User: The target is a PadR family transcriptional regulator from bacteria, and the binder is a 63-residue minibinder.
Target sequence: MIDEVLKPATREILLAFWKVHILHHAAEGPIHGQWVTEELRRHGYEISPGTLYPLLNRLERQGWLRRLKGERGGPKARKSYRLTARGLKVLDHVRLQVRELYEEVACESKRR
Starting binder sequence, the first template: SEEEDDEDENDDEEDEEELRRLLRIALEHMFEGIDYYRENGSDPDELERLERMLRYFERIVFS

Predicted starting complex, target first:
């Protein structure tokens, strides 16, 4: 079972994947929680609102996202975010490092 | 001593390194997990889902 193999670090691993995916899409334009949930689900990632909204708040507090001030809020008001310049630099640095590792691991996996 | 460094800039560097470290671990575990499921033939639907997740991530990394 994949859960048995990844169980010790499953939450941290998933959160890292979510962060990169969120930053990536925020680089293309404003994003909001419902859109992020649907986009991730289309690609096999399932994230609950109880996980997603705290994660978005965390990325905003870190200065990697900035909340767009559209309305005072309302009960289910859409909270949109954009990527900051700092978040873009983080995304670029992380992608370069992970790309090198990915190519190394993929090359080993391709061997017979 | 009252000479303070800009700890804020150091905090940013630490956050970025932590994210990179977790992503590196995630990729290594994900590849190992996929190889394990392929060799042991546990749950083909879960394996396919995991492969879709990895392909999506790889598009982001290499885009």
């Amino acid at each position: 079972m994949i859960d048995e193999v990844l169980k010790p670090a499953t939450r941290e691993i998933l959160l890292a994947f979510w962060k990169v995916h969120i930053l990536h899409h925020a680089a293309e334009g404003p994003i909001h929680g419902q859109w992020v949930t649907e986009e991730l689900r289309r690609h096999g990632y399932e994230i609950s609102p109880g996980t997603l909204y705290p994660l978005l708040n965390r990325l905003e507090r870190q200065g990697w996202l900035r909340r767009l001030k559209g309305e005072r809020g309302g009960p289910k008001a859409r909270k949109s975010y954009r990527l900051t310049a700092r978040g873009l630099k983080v995304l670029d640095h992380v992608r370069l490092q992970v790309r090198e590792l990915y190519e190394e691991v993929a090359c080993e996996s391709k061997r017979r | 001593s009252e000479e303070e460094d800009d700890e804020d800039e150091n905090d940013d560097e630490e956050d970025e390194e932590e994210l990179r470290r977790l992503l590196r671990i995630a990729l290594e575990h994900m590849f190992e997990g996929i190889d394990y499921y392929r060799e042991n033939g546990s749950d083909p639907d879960e394996l396919e889902r995991l492969e879709r997740m990895l392909r999506y991530f790889e598009r982001i990394v290499f885009s």
The structures and every verdict on binding here come from computation, not from experiments. Round one makes two swaps together, Y56F and F62Y, both on the binder's second helix. Is the interaction with the target likely to be reinforced by the pair?

Expert: No, it is predicted to stay about as it is, so the template doesn't change. The starting binder has no reliable modelled pose, so there are no trustworthy old contacts to compare. In the new model, the binder's F56 rests against the target's F17, V20 and H21, and its Y62 touches the target's Y102. Losing a hydroxyl at 56 plausibly suits the greasy part of that patch, but with two swaps at once, neither can be judged alone.

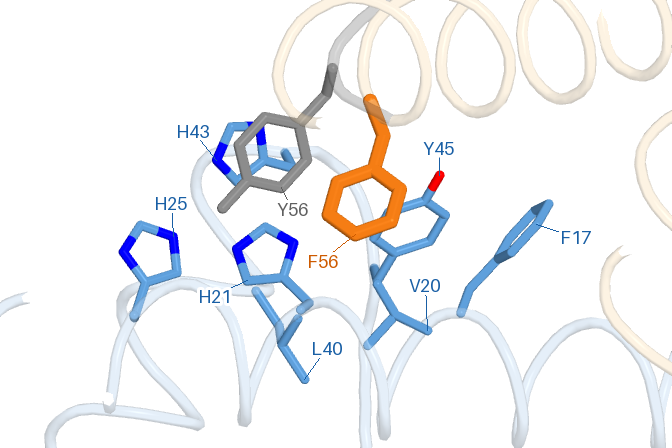
Close-up of Y56F, with the old side chain in gray, the new one in orange and target residues including F17, V20 and H21 in blue. The close-ups each come from a single predicted structure, whose polar contacts are dashed; the description keeps to bonds found in a majority of the models.

User: Next is S42T, in the loop between the binder's helices, made on the starting sequence. True or false: this variant would outperform the template in binding the target?

Expert: False; the two are predicted to tie, and S42 stays. Neither S42 nor T42 has a dependable modelled contact with the target. Threonine keeps serine's hydroxyl and adds only a methyl group, so a small change in a loop with no clear role at the interface plausibly matters little.

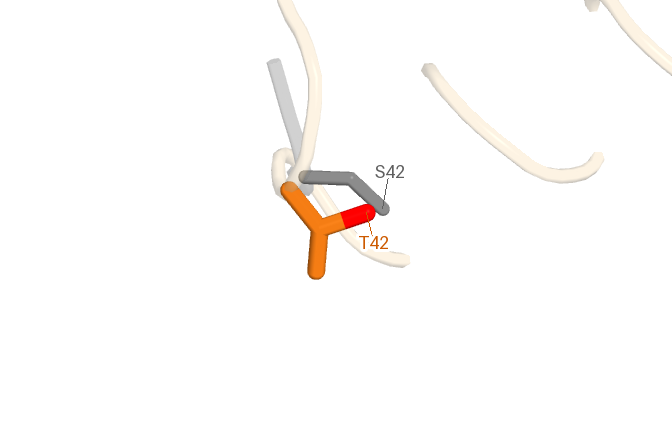
Close-up of S42T, with the old binder laid onto the new pose and no target residue near enough to be drawn.

User: Now Y56F by itself, with F62 left in place. What does it do to the binder's affinity for the target?

Expert: It is predicted to raise it, so Y56F is carried forward into the template. F56 settles against the target's F17 and H21, where the starting Y56 had no reliable placement. An aromatic ring without a polar hydroxyl plausibly fits better beside F17. Since the same swap only tied when F62Y came with it, tyrosine at 62 probably costs something, though the contacts don't show what.

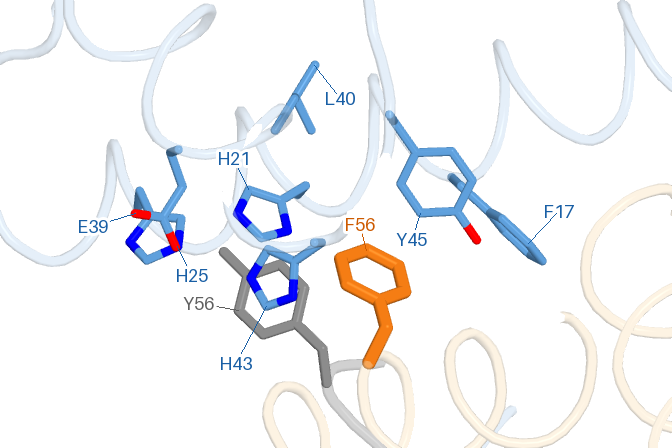
Close-up of Y56F as a single swap, with the target's F17, H21 and H43 among the residues drawn.

User: With F56 in the template, the next swap is R24H on the binder's first helix. Does it weaken or strengthen the grip on the target?

Expert: It is predicted to weaken it, so R24 stays. In the template, R24 lies along the target's L101. H24 has no dependable placement there. Histidine is shorter than arginine and usually carries less positive charge, so it plausibly makes a poorer partner for this stretch of the target, which also holds the acidic E100 and E104.

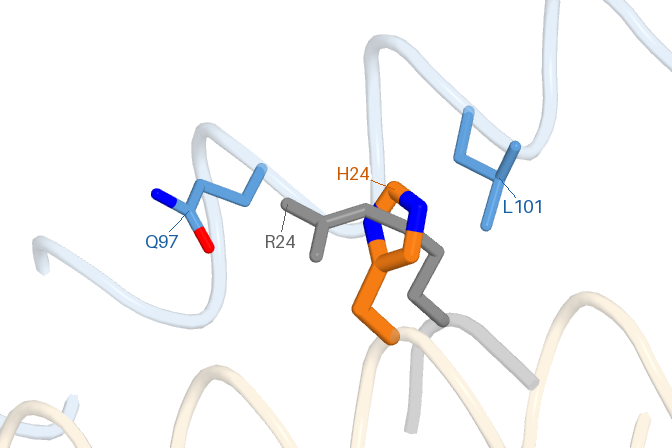
Close-up of R24H, with the target's Q97 and L101 drawn.

User: F31M is also on the first helix. Does it compromise binding relative to the template?

Expert: Yes, the prediction is that it does, and F31 is kept. F31 packs against the target's Y102 and V105, and the model gives M31 no reliable contact in its place. Methionine is greasy too, but it is flexible and has no ring. The likely loss is a firm, flat surface beside Y102.

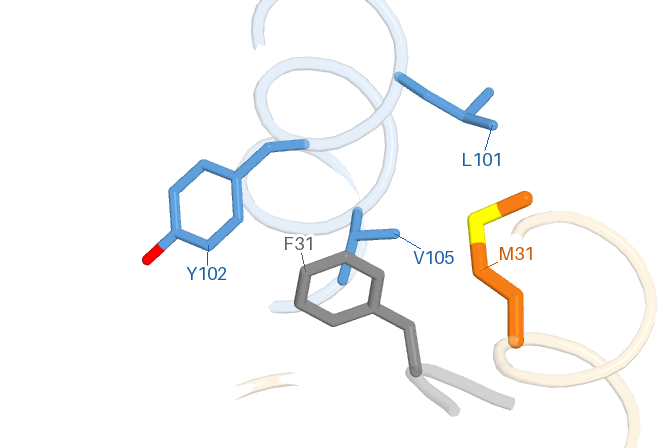
Close-up of F31M, with the target's L101, Y102 and V105 drawn.

User: Back on the second helix, F56W puts a larger aromatic ring at 56. Does it enhance binding to the target?

Expert: No, it is predicted to reduce binding, so the template keeps F56. That phenylalanine touches the target's F17 and H21, while W56 has no trustworthy pose. Being aromatic is evidently not enough here. Tryptophan's extra bulk is the plausible problem, just as tyrosine's hydroxyl may have been.

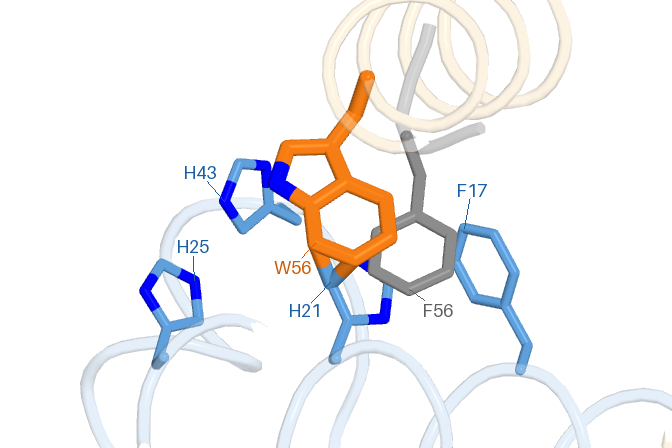
Close-up of F56W, with the target's F17, H21, H25 and H43 drawn.

User: G33S is toward the end of the first helix. Is the interaction likely to be reinforced by it?

Expert: No, it is likely left as is by the model's reckoning, and G33 remains. Neither the glycine nor the serine keeps a steady contact with the target. A small polar side chain that meets nothing has little to offer, which probably explains the tie.

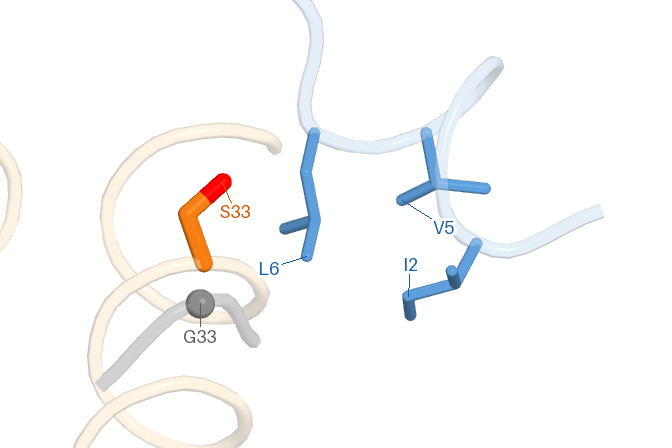
Close-up of G33S, with the target's I2, V5 and L6 drawn.

User: Next comes L27V, in the middle of the first helix. True or false: it would outperform the template?

Expert: False; it is predicted to underperform, so L27 stays. The leucine packs against the target's V98 and L101, and V27 has no reliable placement there. Valine is just as greasy but shorter, so it probably can't fill the same space between those two side chains.

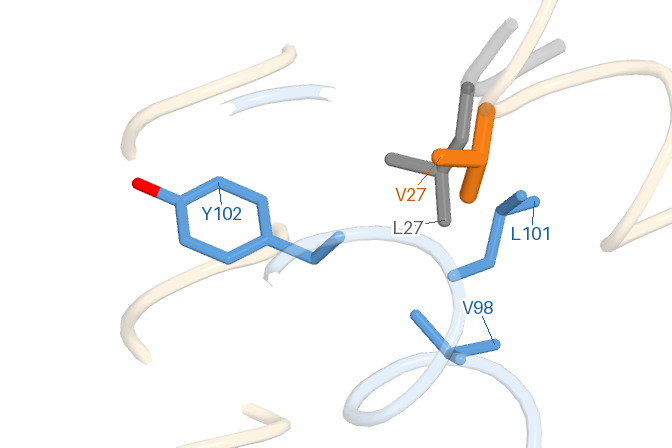
Close-up of L27V, with the target's V98, L101 and Y102 drawn.

User: E16M, near the start of the first helix, trades a charge for a greasy chain. What does it do to affinity?

Expert: Nothing meaningful, according to the prediction, and E16 stays in the template. E16 packs on the target's V90 and H93 and hydrogen-bonds to H93. M16 keeps the packing but loses that bond. Around it, D8 gains a backbone hydrogen bond to the target's R86, while the binder's D15 loses its packing on Q62. These gains and losses plausibly offset one another.

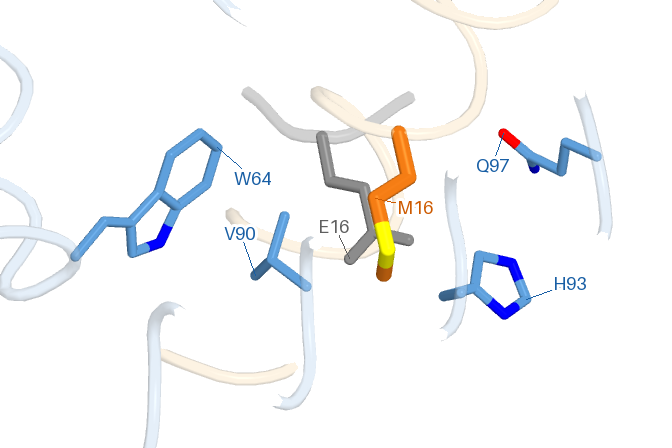
Close-up of E16M, with the target's W64, V90, H93 and Q97 drawn.

User: L19K goes one turn further along the same helix. Does it weaken or strengthen the binder's grip?

Expert: It is predicted to weaken it severely, so L19 is kept. In the template, L19 sits among the target's A16, K19, V20 and W64. The binder's new K19 has no dependable pose. A charged chain is a poor match for the greasy residues, and the target's own K19 would probably repel it.

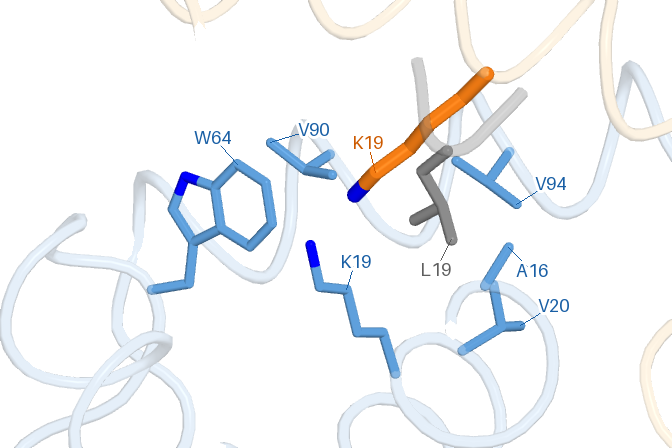
Close-up of L19K, with the target's A16, K19, V20 and W64 among the residues drawn.

User: Now H29F, again on the first helix. Does it compromise binding relative to the template?

Expert: Yes, the prediction is a loss, and H29 stays. The histidine packs on the target's V5, while F29 has no reliable contact. The contacts don't explain this well, since a greasy ring beside valine looks reasonable on paper.

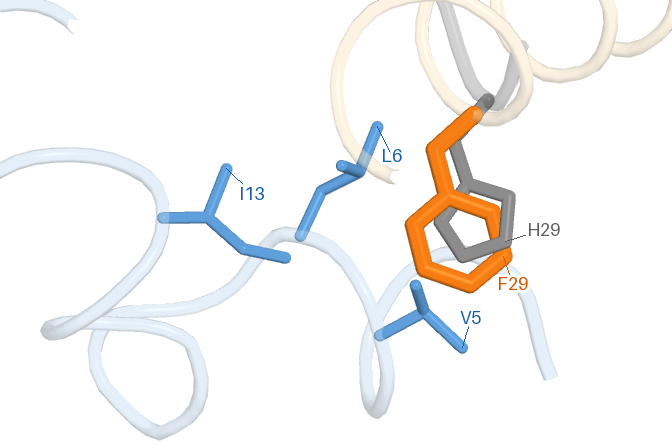
Close-up of H29F, with the target's V5, L6 and I13 drawn.

User: Y36F removes a hydroxyl near the end of the first helix. Does it enhance binding to the target?

Expert: No, binding is predicted to be unaltered, so Y36 stays. Y36 touches the target's I2, and F36 makes no steady contact. Elsewhere, the binder's L23 and A26 lose their packing on F17, and R59 loses its packing on H43. Why these losses cost nothing overall isn't clear from the contacts.

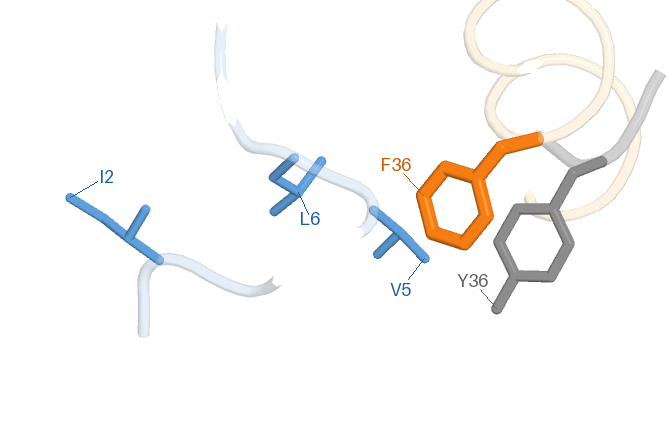
Close-up of Y36F, with the target's I2, V5 and L6 drawn.

User: A26G shrinks a side chain in the middle of the first helix. Is the interaction likely to be reinforced?

Expert: Yes, it is likely reinforced in the model, and A26G joins Y56F in the template. A26 packs on the target's I13 and F17, and G26 only grazes them. Other places gain: F31 reaches L101, I60 packs on R95, and the backbone of R49 hydrogen-bonds to Y45. F56 gives up F17, and R59 gives up H43. A smaller residue may let the binder settle differently, though that is only an inference.

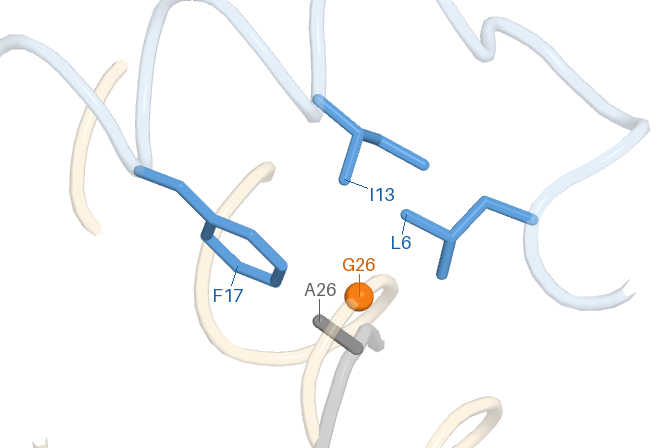
Close-up of A26G, with the target's L6, I13 and F17 drawn.

User: On that updated template, L19I and L54V come together, one on each helix. True or false: the double variant would outperform it?

Expert: False; it is predicted to underperform, so both leucines stay. L19 packs on the target's A16, K19, V20 and W64, whereas I19 meets W64 and V94. L54 loses its backbone hydrogen bond to Y102, though V54 still packs there. D8 gains a salt bridge with R86, which evidently doesn't make up the difference. Changed side-chain shape may be to blame, but the pair can't say at which position.

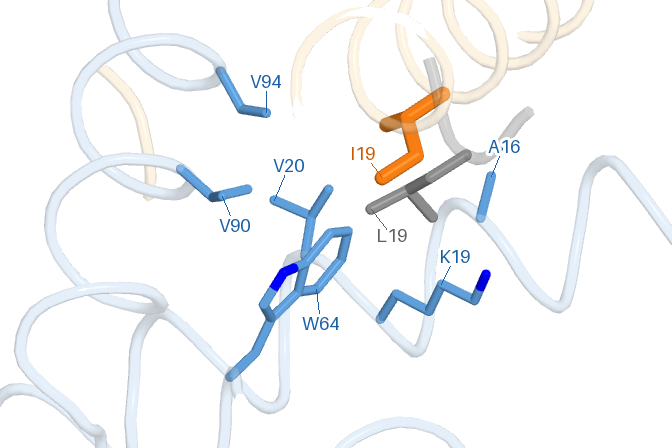
Close-up of L19I from the double swap, with the target's A16, K19, V20, W64 and V94 among the residues drawn.

User: D12E lengthens an acidic side chain early in the first helix. What does it do to affinity?

Expert: Nothing meaningful is predicted, and D12 stays. D12 forms a salt bridge with the target's R86 and hydrogen-bonds to W64. E12 keeps the salt bridge but drops the bond to W64. Retaining the negative charge opposite R86 is the likely reason the two come out level.

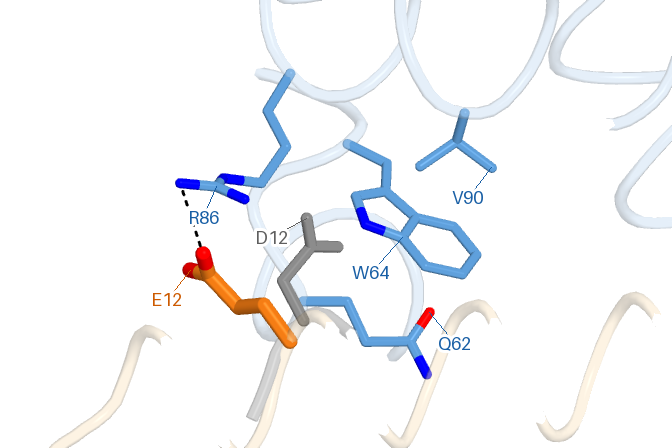
Close-up of D12E, with the target's Q62, W64, R86 and V90 drawn.

User: D15E and E16L are made together, side by side on the first helix. Do they weaken or strengthen the grip on the target?

Expert: They are predicted to strengthen it by a large margin, and both enter the template. D15 hydrogen-bonds to the target's Q62; E15 keeps that bond and adds a salt bridge with K19, a natural pairing of opposite charges. L16 gives up E16's hydrogen bond to H93 but still packs there, and its backbone bonds to Q97. The whole pose also shifts, bringing R20 into a salt bridge with E100. Credit can't be divided between the two swaps.

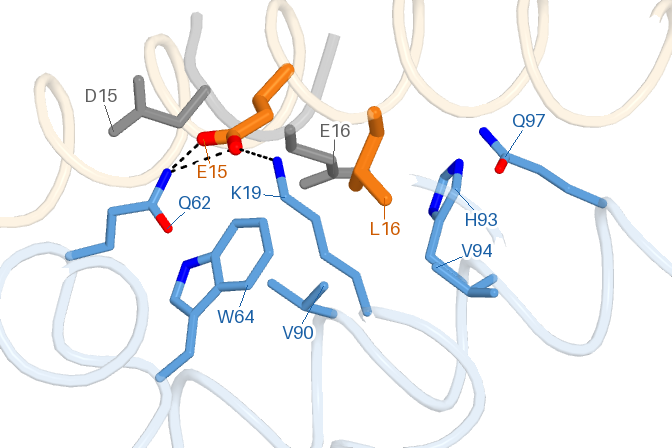
Close-up of D15E and E16L, with the target's K19, Q62, W64, H93 and Q97 among the residues drawn.

User: Which design stands best overall, then?

Expert: It is the one carrying Y56F, A26G, D15E and E16L. It is predicted to bind far better than the starting sequence, and its modelled interface is confident where the original's was not.
Best design: SEEEDDEDENDDEEELEELRRLLRIGLEHMFEGIDYYRENGSDPDELERLERMLRFFERIVFS

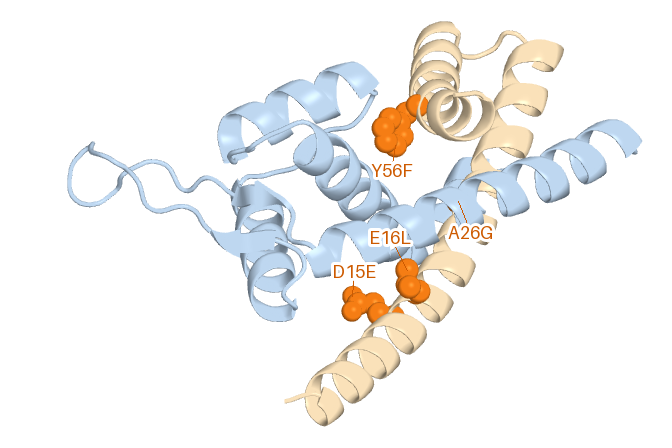
The whole complex, with the target in pale blue, the binder in pale orange and the side chains that differ from the start as orange spheres.

User: What does this target want from a binder?

Expert: The predictions favor a first helix that begins acidic and turns greasy. D8 and D12 face the target's R86, and E15 faces its K19. At 12 either acid serves. At 16 a greasy residue is tolerated, but methionine alone only tied, and leucine's benefit is tied up with D15E.

Further along, keep leucine at 19 and 27 and phenylalanine at 31, against the greasy surface that includes A16, L101 and Y102. Lysine at 19 is the swap to avoid most. R20 and R24 suit the target's acidic E100 and E104, and histidine at 24 is disfavored. Position 26 prefers glycine to alanine, and H29 is best left alone.

On the second helix, 56 wants phenylalanine, not tyrosine or tryptophan, near V20, H21, H24 and H43. Leucine at 54 and phenylalanine at 62 look like the safer choices, though each was challenged only alongside another swap. Positions 33 and 42 offer little to gain from the small polar swaps tried. One untested weak spot remains: the binder's E28 sits near the target's E108, and like charges repel.